Tuning a helical minibinder against an LprI-domain protein

How can a small protein cover a greasy surface that has charges scattered through it? On this mostly helical site, valine, leucine, isoleucine and tyrosine lie among acidic and basic side chains. A binder has to bury the nonpolar groups while leaving each charge with either a partner or access to water.

The target is a lysozyme inhibitor LprI N-terminal domain-containing protein from the Rhizobium/Agrobacterium group: MTSKLAAILLSGTLATTLLAPNLATPAAAASFDCERTDLAPDEKVICDTRVLNDADVKMVTTFDILTSLLAMGNRDKLREEQSAWLKKRQACGGDAACLTGAYEERMKQLNEAYEGLSRPL

The starting binder has 63 residues and three helices: MEELSSEEILAALEIIRGVLNSGNDREYVIEHLEEILEWMKENGFSEKAIELAERVLERYKRS

Computed backbone of the complex, before any changes:
Amino acid sequence: MTSKLAAILLSGTLATTLLAPNLATPAAAASFDCERTDLAPDEKVICDTRVLNDADVKMVTTFDILTSLLAMGNRDKLREEQSAWLKKRQACGGDAACLTGAYEERMKQLNEAYEGLSRPL
Amino acid sequence: MEELSSEEILAALEIIRGVLNSGNDREYVIEHLEEILEWMKENGFSEKAIELAERVLERYKRS
């Protein structure tokens, strides 16, 4: 009963586990597995760069939701654009500036698809 | 996959609105999704709609 406070407080040795690299290490991007040993150059940079990691989570989440909301024709178009965009992303290789621009472009496309679906007056 | 219920549409719209308005703030999205999930449970949303929110939340937390 009383020991629980000591565990919380004296996580000083715990500092090695809580502060340890699992918090600082970019985890997985949401659209692919960063723990694979055969990552492509673009995938490697996305996994290692927090900003690109965040962009990937936002992109794939937006894409998945939109494909569930769009009618068949617009849904197929969005999927075709996703495939074409992925090829452009792969062509960036490990160039972080190129990758950043690719995600910005895709988010613009996805936002336009969202606005076409959900039109506030 | 073929047809969404009204509840699934509402859930999807609330989730994507938060995601698109978050900028790059992952913690904001996580907090937003936790609020949406709580709202859905309190209002008796379908299991399918709740699973959508839980899947997105897990993706954000895991990444």

All structures and binding outcomes here are computed from modelled interfaces, and none is measured. Each trial mutates the best design so far and is compared with it.

Trial 1. If I15V is tested, it is predicted to come out about level with the starting design. In helix 1, valine rests against target I65 as isoleucine does, so the missing methyl group seems dispensable. Elsewhere, binder G23 loses its backbone hydrogen bond to target K58, with little apparent cost. The mutation is not kept.

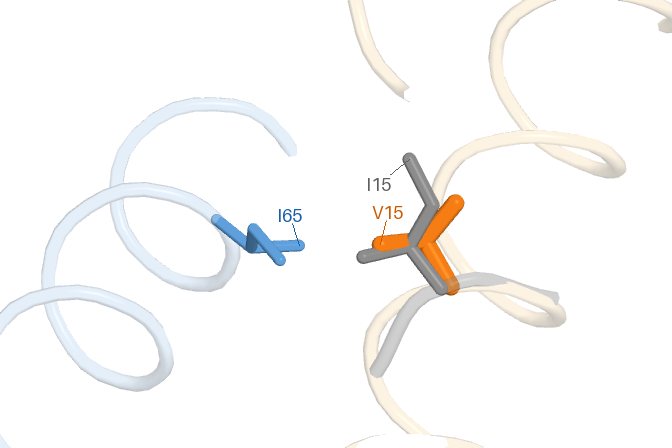
I15V beside target I65, with the old side chain in gray, the new one in orange and the target in blue. Each close-up shows one of several predicted models, with close polar atoms joined by dashes; a bond that most other predictions lack is treated as absent in the text.

Trial 2. Introduced into the starting design, I16L produces a predicted gain in binding. Both isomers reach from helix 1 to target T62, I65, L66 and Y114, so the contacts alone do not explain the gain. Leucine branches farther from the backbone and favors helices more, which may give a more comfortable fit. This becomes the best design so far.

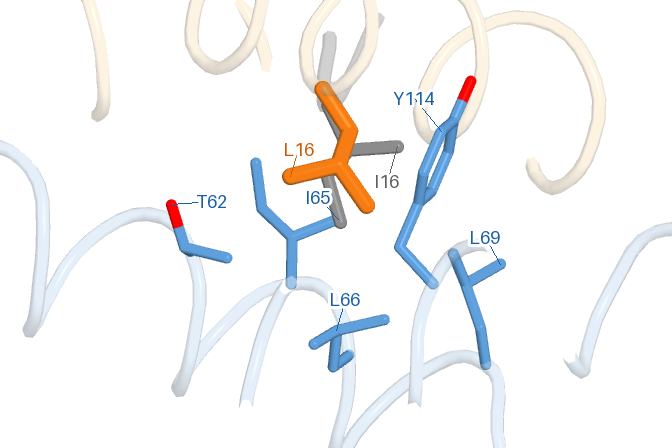
I16L among target T62, I65, L66, L69 and Y114.

Trial 3. In this model, L4H+I15N+G23E appears to leave the binder far worse at binding, and no reliable complex emerges. Polar side chains replace loop residue L4, near target S68, and I15, which covers target I65. Glutamate replaces the flexible loop glycine near target K58. Lost nonpolar contact or a strained loop could be responsible, but the effects cannot be separated. The set is dropped.

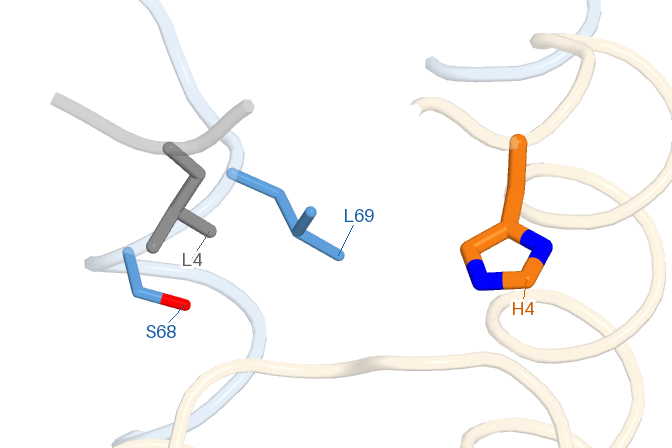
L4H near target S68 and L69, with the variant laid onto the earlier design's pose.

Trial 4. The thing to know about R62M is that it leaves the predicted interaction essentially alone. At the end of helix 3, arginine only grazes target P26 and A27, and methionine only grazes P26. Such a peripheral charge probably contributes little directly. The binder keeps R62.

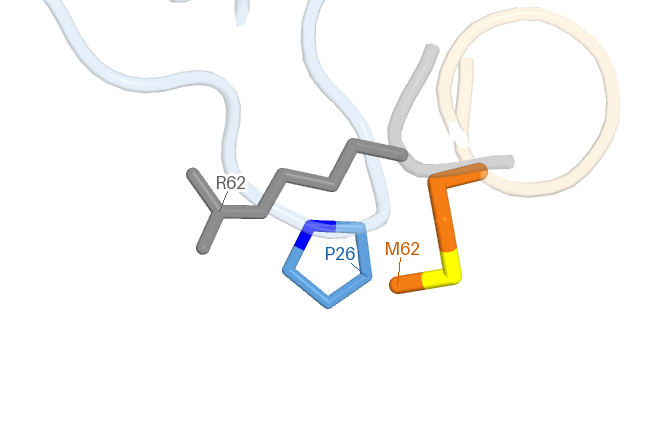
R62M beside target P26.

Trial 5. The sequence containing L16H+V19E+R26L is predicted to bind far more loosely, with no dependable placement on the target. Histidine puts a polar ring where leucine fills a largely nonpolar patch, and glutamate adds a charge to helix 1 near target T61 and T62. In helix 2, leucine cannot keep R26's salt bridge to target D54. Any of these could hurt, and none is retained.

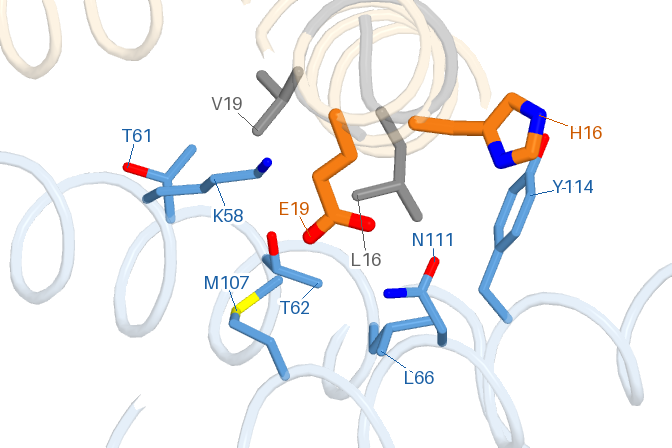
L16H and V19E near target K58, T61, T62, L66 and Y114, with the variant laid onto the earlier design's pose.

Trial 6. Carrying A12L+S63A, the binder is about unchanged in predicted binding. Leucine in helix 1 meets target L69, just as alanine does, while the terminal residue stays in glancing contact with target A28, N53 and V57. Binder V19 now leans on target T61, and binder R55 forms a salt bridge with target D64. These extra contacts bring no net benefit, and the pair is set aside.

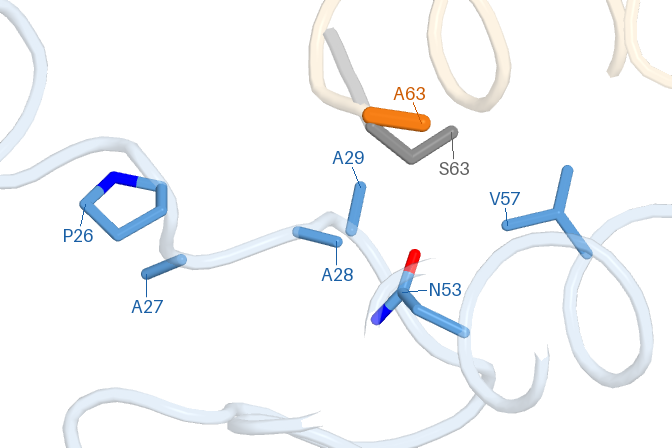
S63A near target A28, N53 and V57.

Trial 7. If E3N+I9R is tested, it is expected to come out ahead of the best design so far. Loop position 3 makes no lasting contact with either side chain. In helix 1, arginine preserves isoleucine's packing against target L69 and adds a hydrogen bond to that residue's backbone. A long carbon chain with a polar tip suits such a spot, making I9R the likelier cause, though it is not tested alone. Both mutations are carried forward.

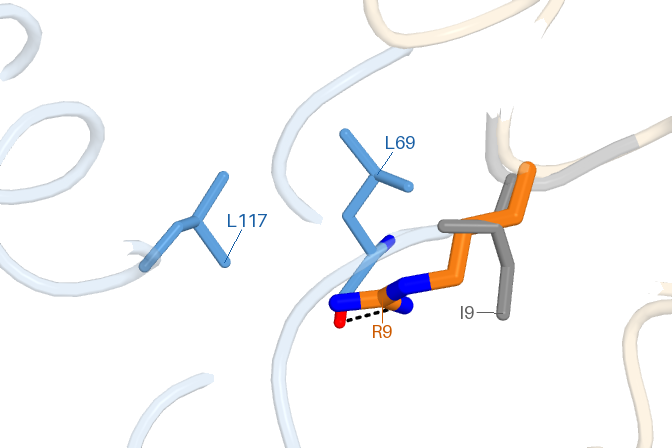
I9R near target L69 and L117.

Trial 8. Introduced into the best design so far, L13V+L16F+R59L produces a large predicted loss in binding and leaves the arrangement of the complex uncertain. In helix 1, valine shortens a side chain that meets target L69, and phenylalanine may crowd the space L16 fills. In helix 3, leucine cannot reproduce R59's hydrogen bond to target T61 or its salt bridge to target D64. The share of each is unknown, and all are discarded.

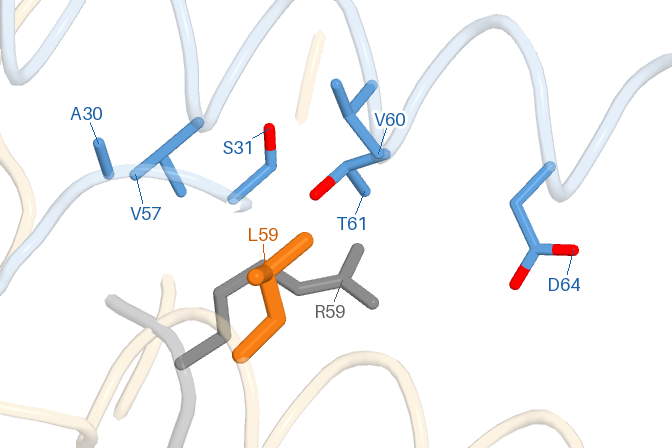
R59L near target A30, V57, V60, T61 and D64.

Trial 9. In this model, R26E appears to leave the binder worse at binding. Arginine pairs with target D54 but also lies near the positive target R50. Glutamate removes that repulsion and still touches D54, yet now sets one acid against another. Binder L20 also loses contact with target T62. The charge of D54 seems to matter more here than that of R50, and R26 stays.

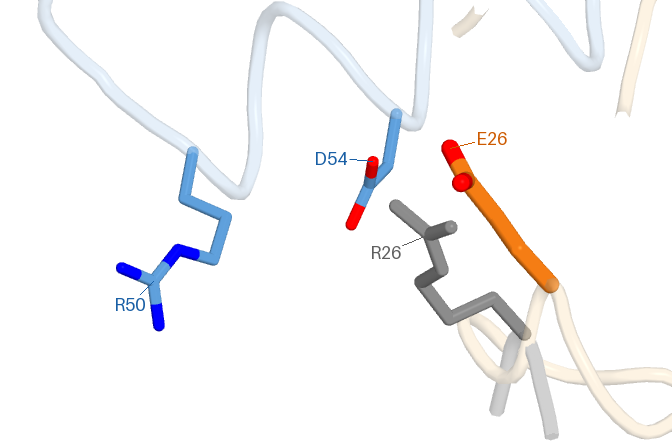
R26E near target R50 and D54.

Trial 10. The thing to know about L4Y+S63A is that it barely alters the predicted interaction. Tyrosine lies against target S68 and L69, which leucine only brushes, and alanine settles onto target V57. Meanwhile, binder I15 loses its packing with target I65, which may offset those additions. The pair is not adopted.

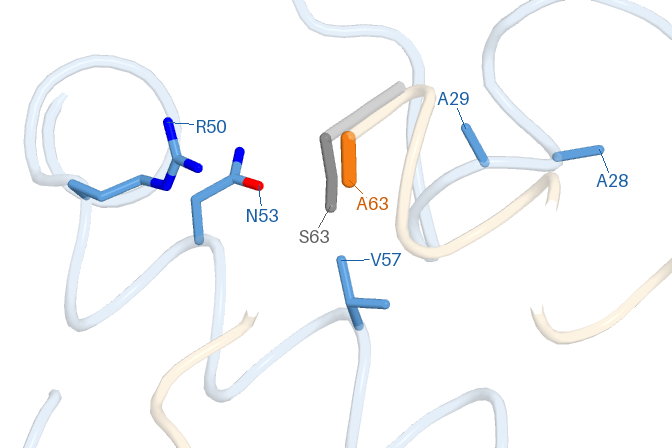
S63A near target A28, R50, N53 and V57.

Trial 11. The sequence containing L4Y+R17K+N24L is predicted to bind more tightly. Tyrosine again covers target S68 and L69, and lysine in helix 1 skims target Y114 as arginine does. Loop residue N24 has no consistent partner, whereas leucine there rests on target D54 and A55. Binder R26 also gains contact with target V57. Since L4Y brings no net gain in trial 10, N24L is a plausible contributor, though it is not isolated. All three mutations are carried forward.

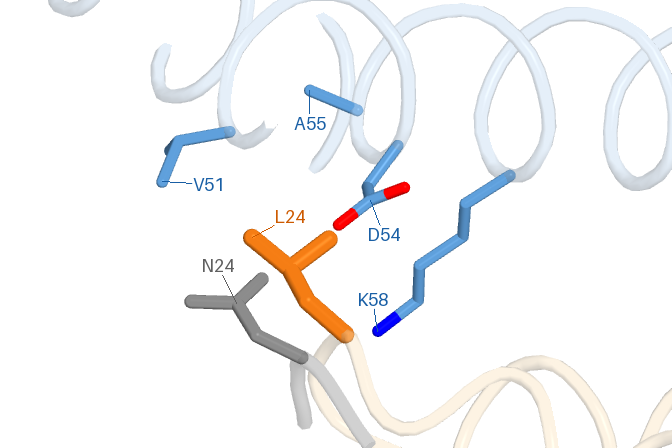
N24L near target V51, D54, A55 and K58.

Trial 12. Carrying K17I+L24F+R59L, the binder is severely impaired in predicted binding, and the model cannot place it with confidence. K17 has only marginal contact to lose, while phenylalanine brings a bulkier, rigid group to L24's position over target D54 and A55. R59L again removes the polar links to target T61 and D64. Its recurrence makes it a suspect, without proving the case. The set is rejected.

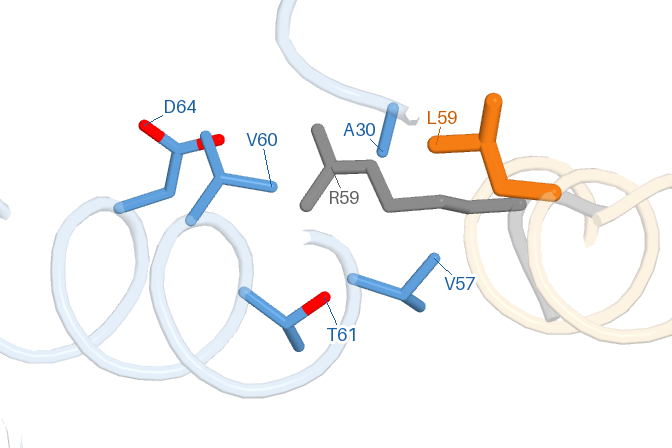
R59L near target V57, V60, T61 and D64, with the variant laid onto the earlier design's pose.

Trial 13. If R9G+L24F+R62W is tested, it is expected to fall far behind the best design so far. Glycine gives up the hydrogen bond and most of the packing with target L69, and may also loosen helix 1. Phenylalanine merely grazes target D54 and no longer covers A55, while binder R26 slips off target V57. Tryptophan adds only faint contact with target P26, A27 and A28. The larger rings apparently fail to replace the lost contacts, and nothing is kept.

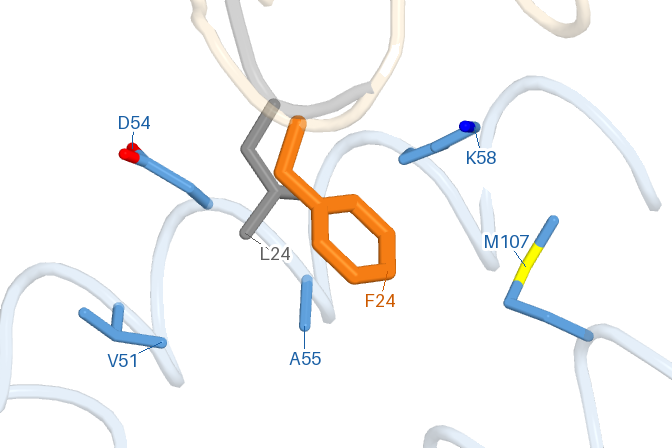
L24F near target V51, D54, A55 and K58.

Trial 14. Introduced into the best design so far, V19Q+G23D+V56L produces a steep predicted loss in binding, with no trustworthy bound structure. V19 in helix 1 and V56 in helix 3 both sit against target T61, where longer side chains may not fit. Aspartate could distort the loop where G23's backbone bonds to target K58. These explanations remain entangled, and the set is dropped.

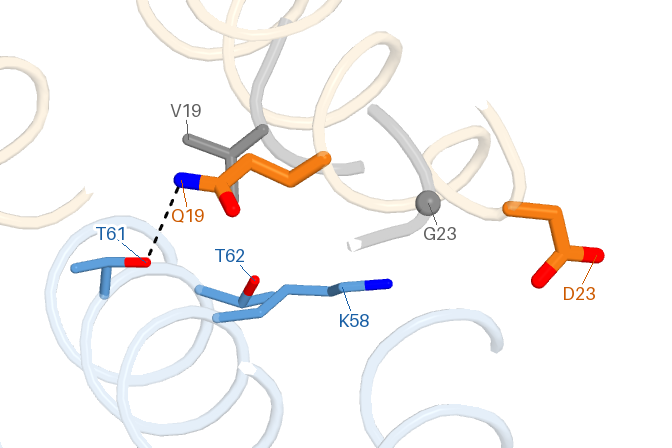
V19Q and G23D near target K58, T61 and T62, with the variant laid onto the earlier design's pose.

Trial 15. In this model, R62A+S63A appears to make the binder worse at binding. R62 has no stable partner and S63 hardly reaches target A28. After mutation, A62 brushes target P26 and A28, and A63 makes a backbone hydrogen bond to target R50. The contacts do not account for the loss, especially as changes at either position appear in earlier neutral trials. The original tail stays.

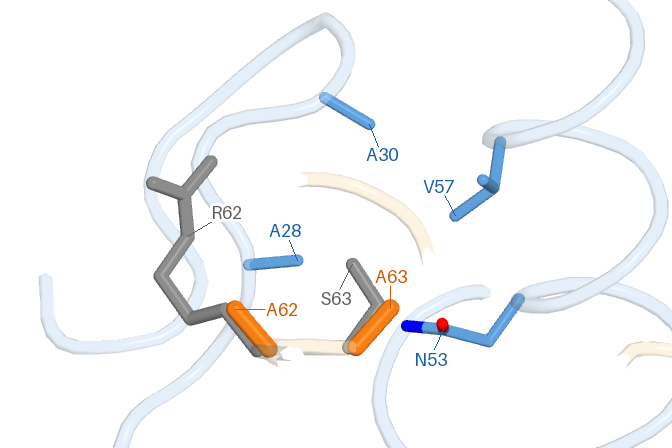
R62A and S63A near target A28, A30, N53 and V57.

Trial 16. The thing to know about R59N is that it greatly weakens the predicted interaction. Arginine lies along target A30, V57 and V60, hydrogen-bonds to T61 and forms a salt bridge with D64. The short, neutral asparagine holds no steady contact at all. This single mutation suggests that polarity alone is insufficient and, consistent with both R59L variants, that the position needs reach and probably positive charge. R59 stays.

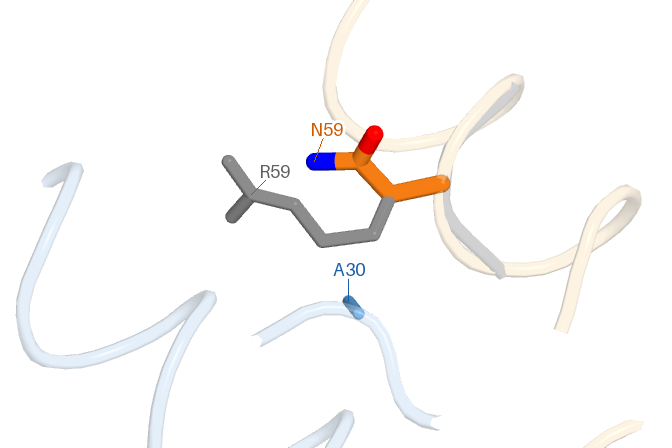
R59N near target A30, with the old binder laid onto the new pose.

The best design overall comes from trial 11 and carries E3N+L4Y+I9R+I16L+R17K+N24L. It is predicted to bind far better than the start, with a confidently modelled interface.

Its sequence is: MENYSSEERLAALEILKGVLNSGLDREYVIEHLEEILEWMKENGFSEKAIELAERVLERYKRS

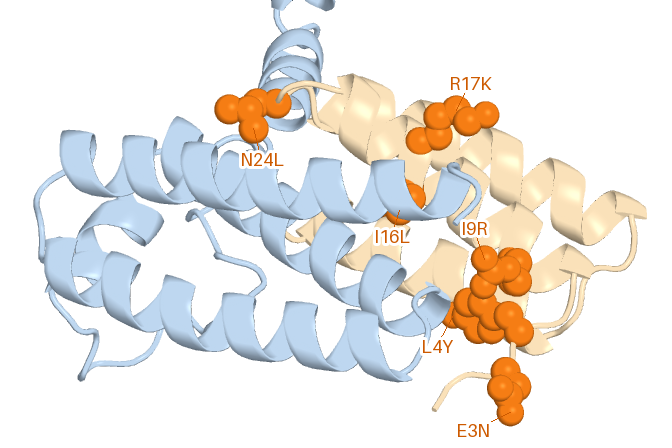
The final complex, with the target in pale blue, the binder in pale orange and the side chains that differ from the start as orange spheres.

The predictions favor a nonpolar face on binder helix 1, supported by well-placed arginines. Leucine is preferred to isoleucine at binder position 16, against target T62, I65, L66 and Y114, with I15 and L20 alongside. Binder Y4, A12 and L13 gather around target L69, while V19, V56 and Y60 cover target T61. Binder R59 has the strongest individual support, joining packing to polar bonds with target T61 and D64, and R26 supplies a positive partner for target D54. Arginine at binder position 9 and leucine at 24 are also favored, though only as parts of combinations.

The predictions argue against shortening R59 or putting an acid at binder position 26. Less certainly, because the mutations come in groups, they disfavor polar replacements on the nonpolar face, rings at positions 16 and 24, glycine at 9 and acids in place of G23. The modelled site appears to reward fit and matched charge more than added bulk.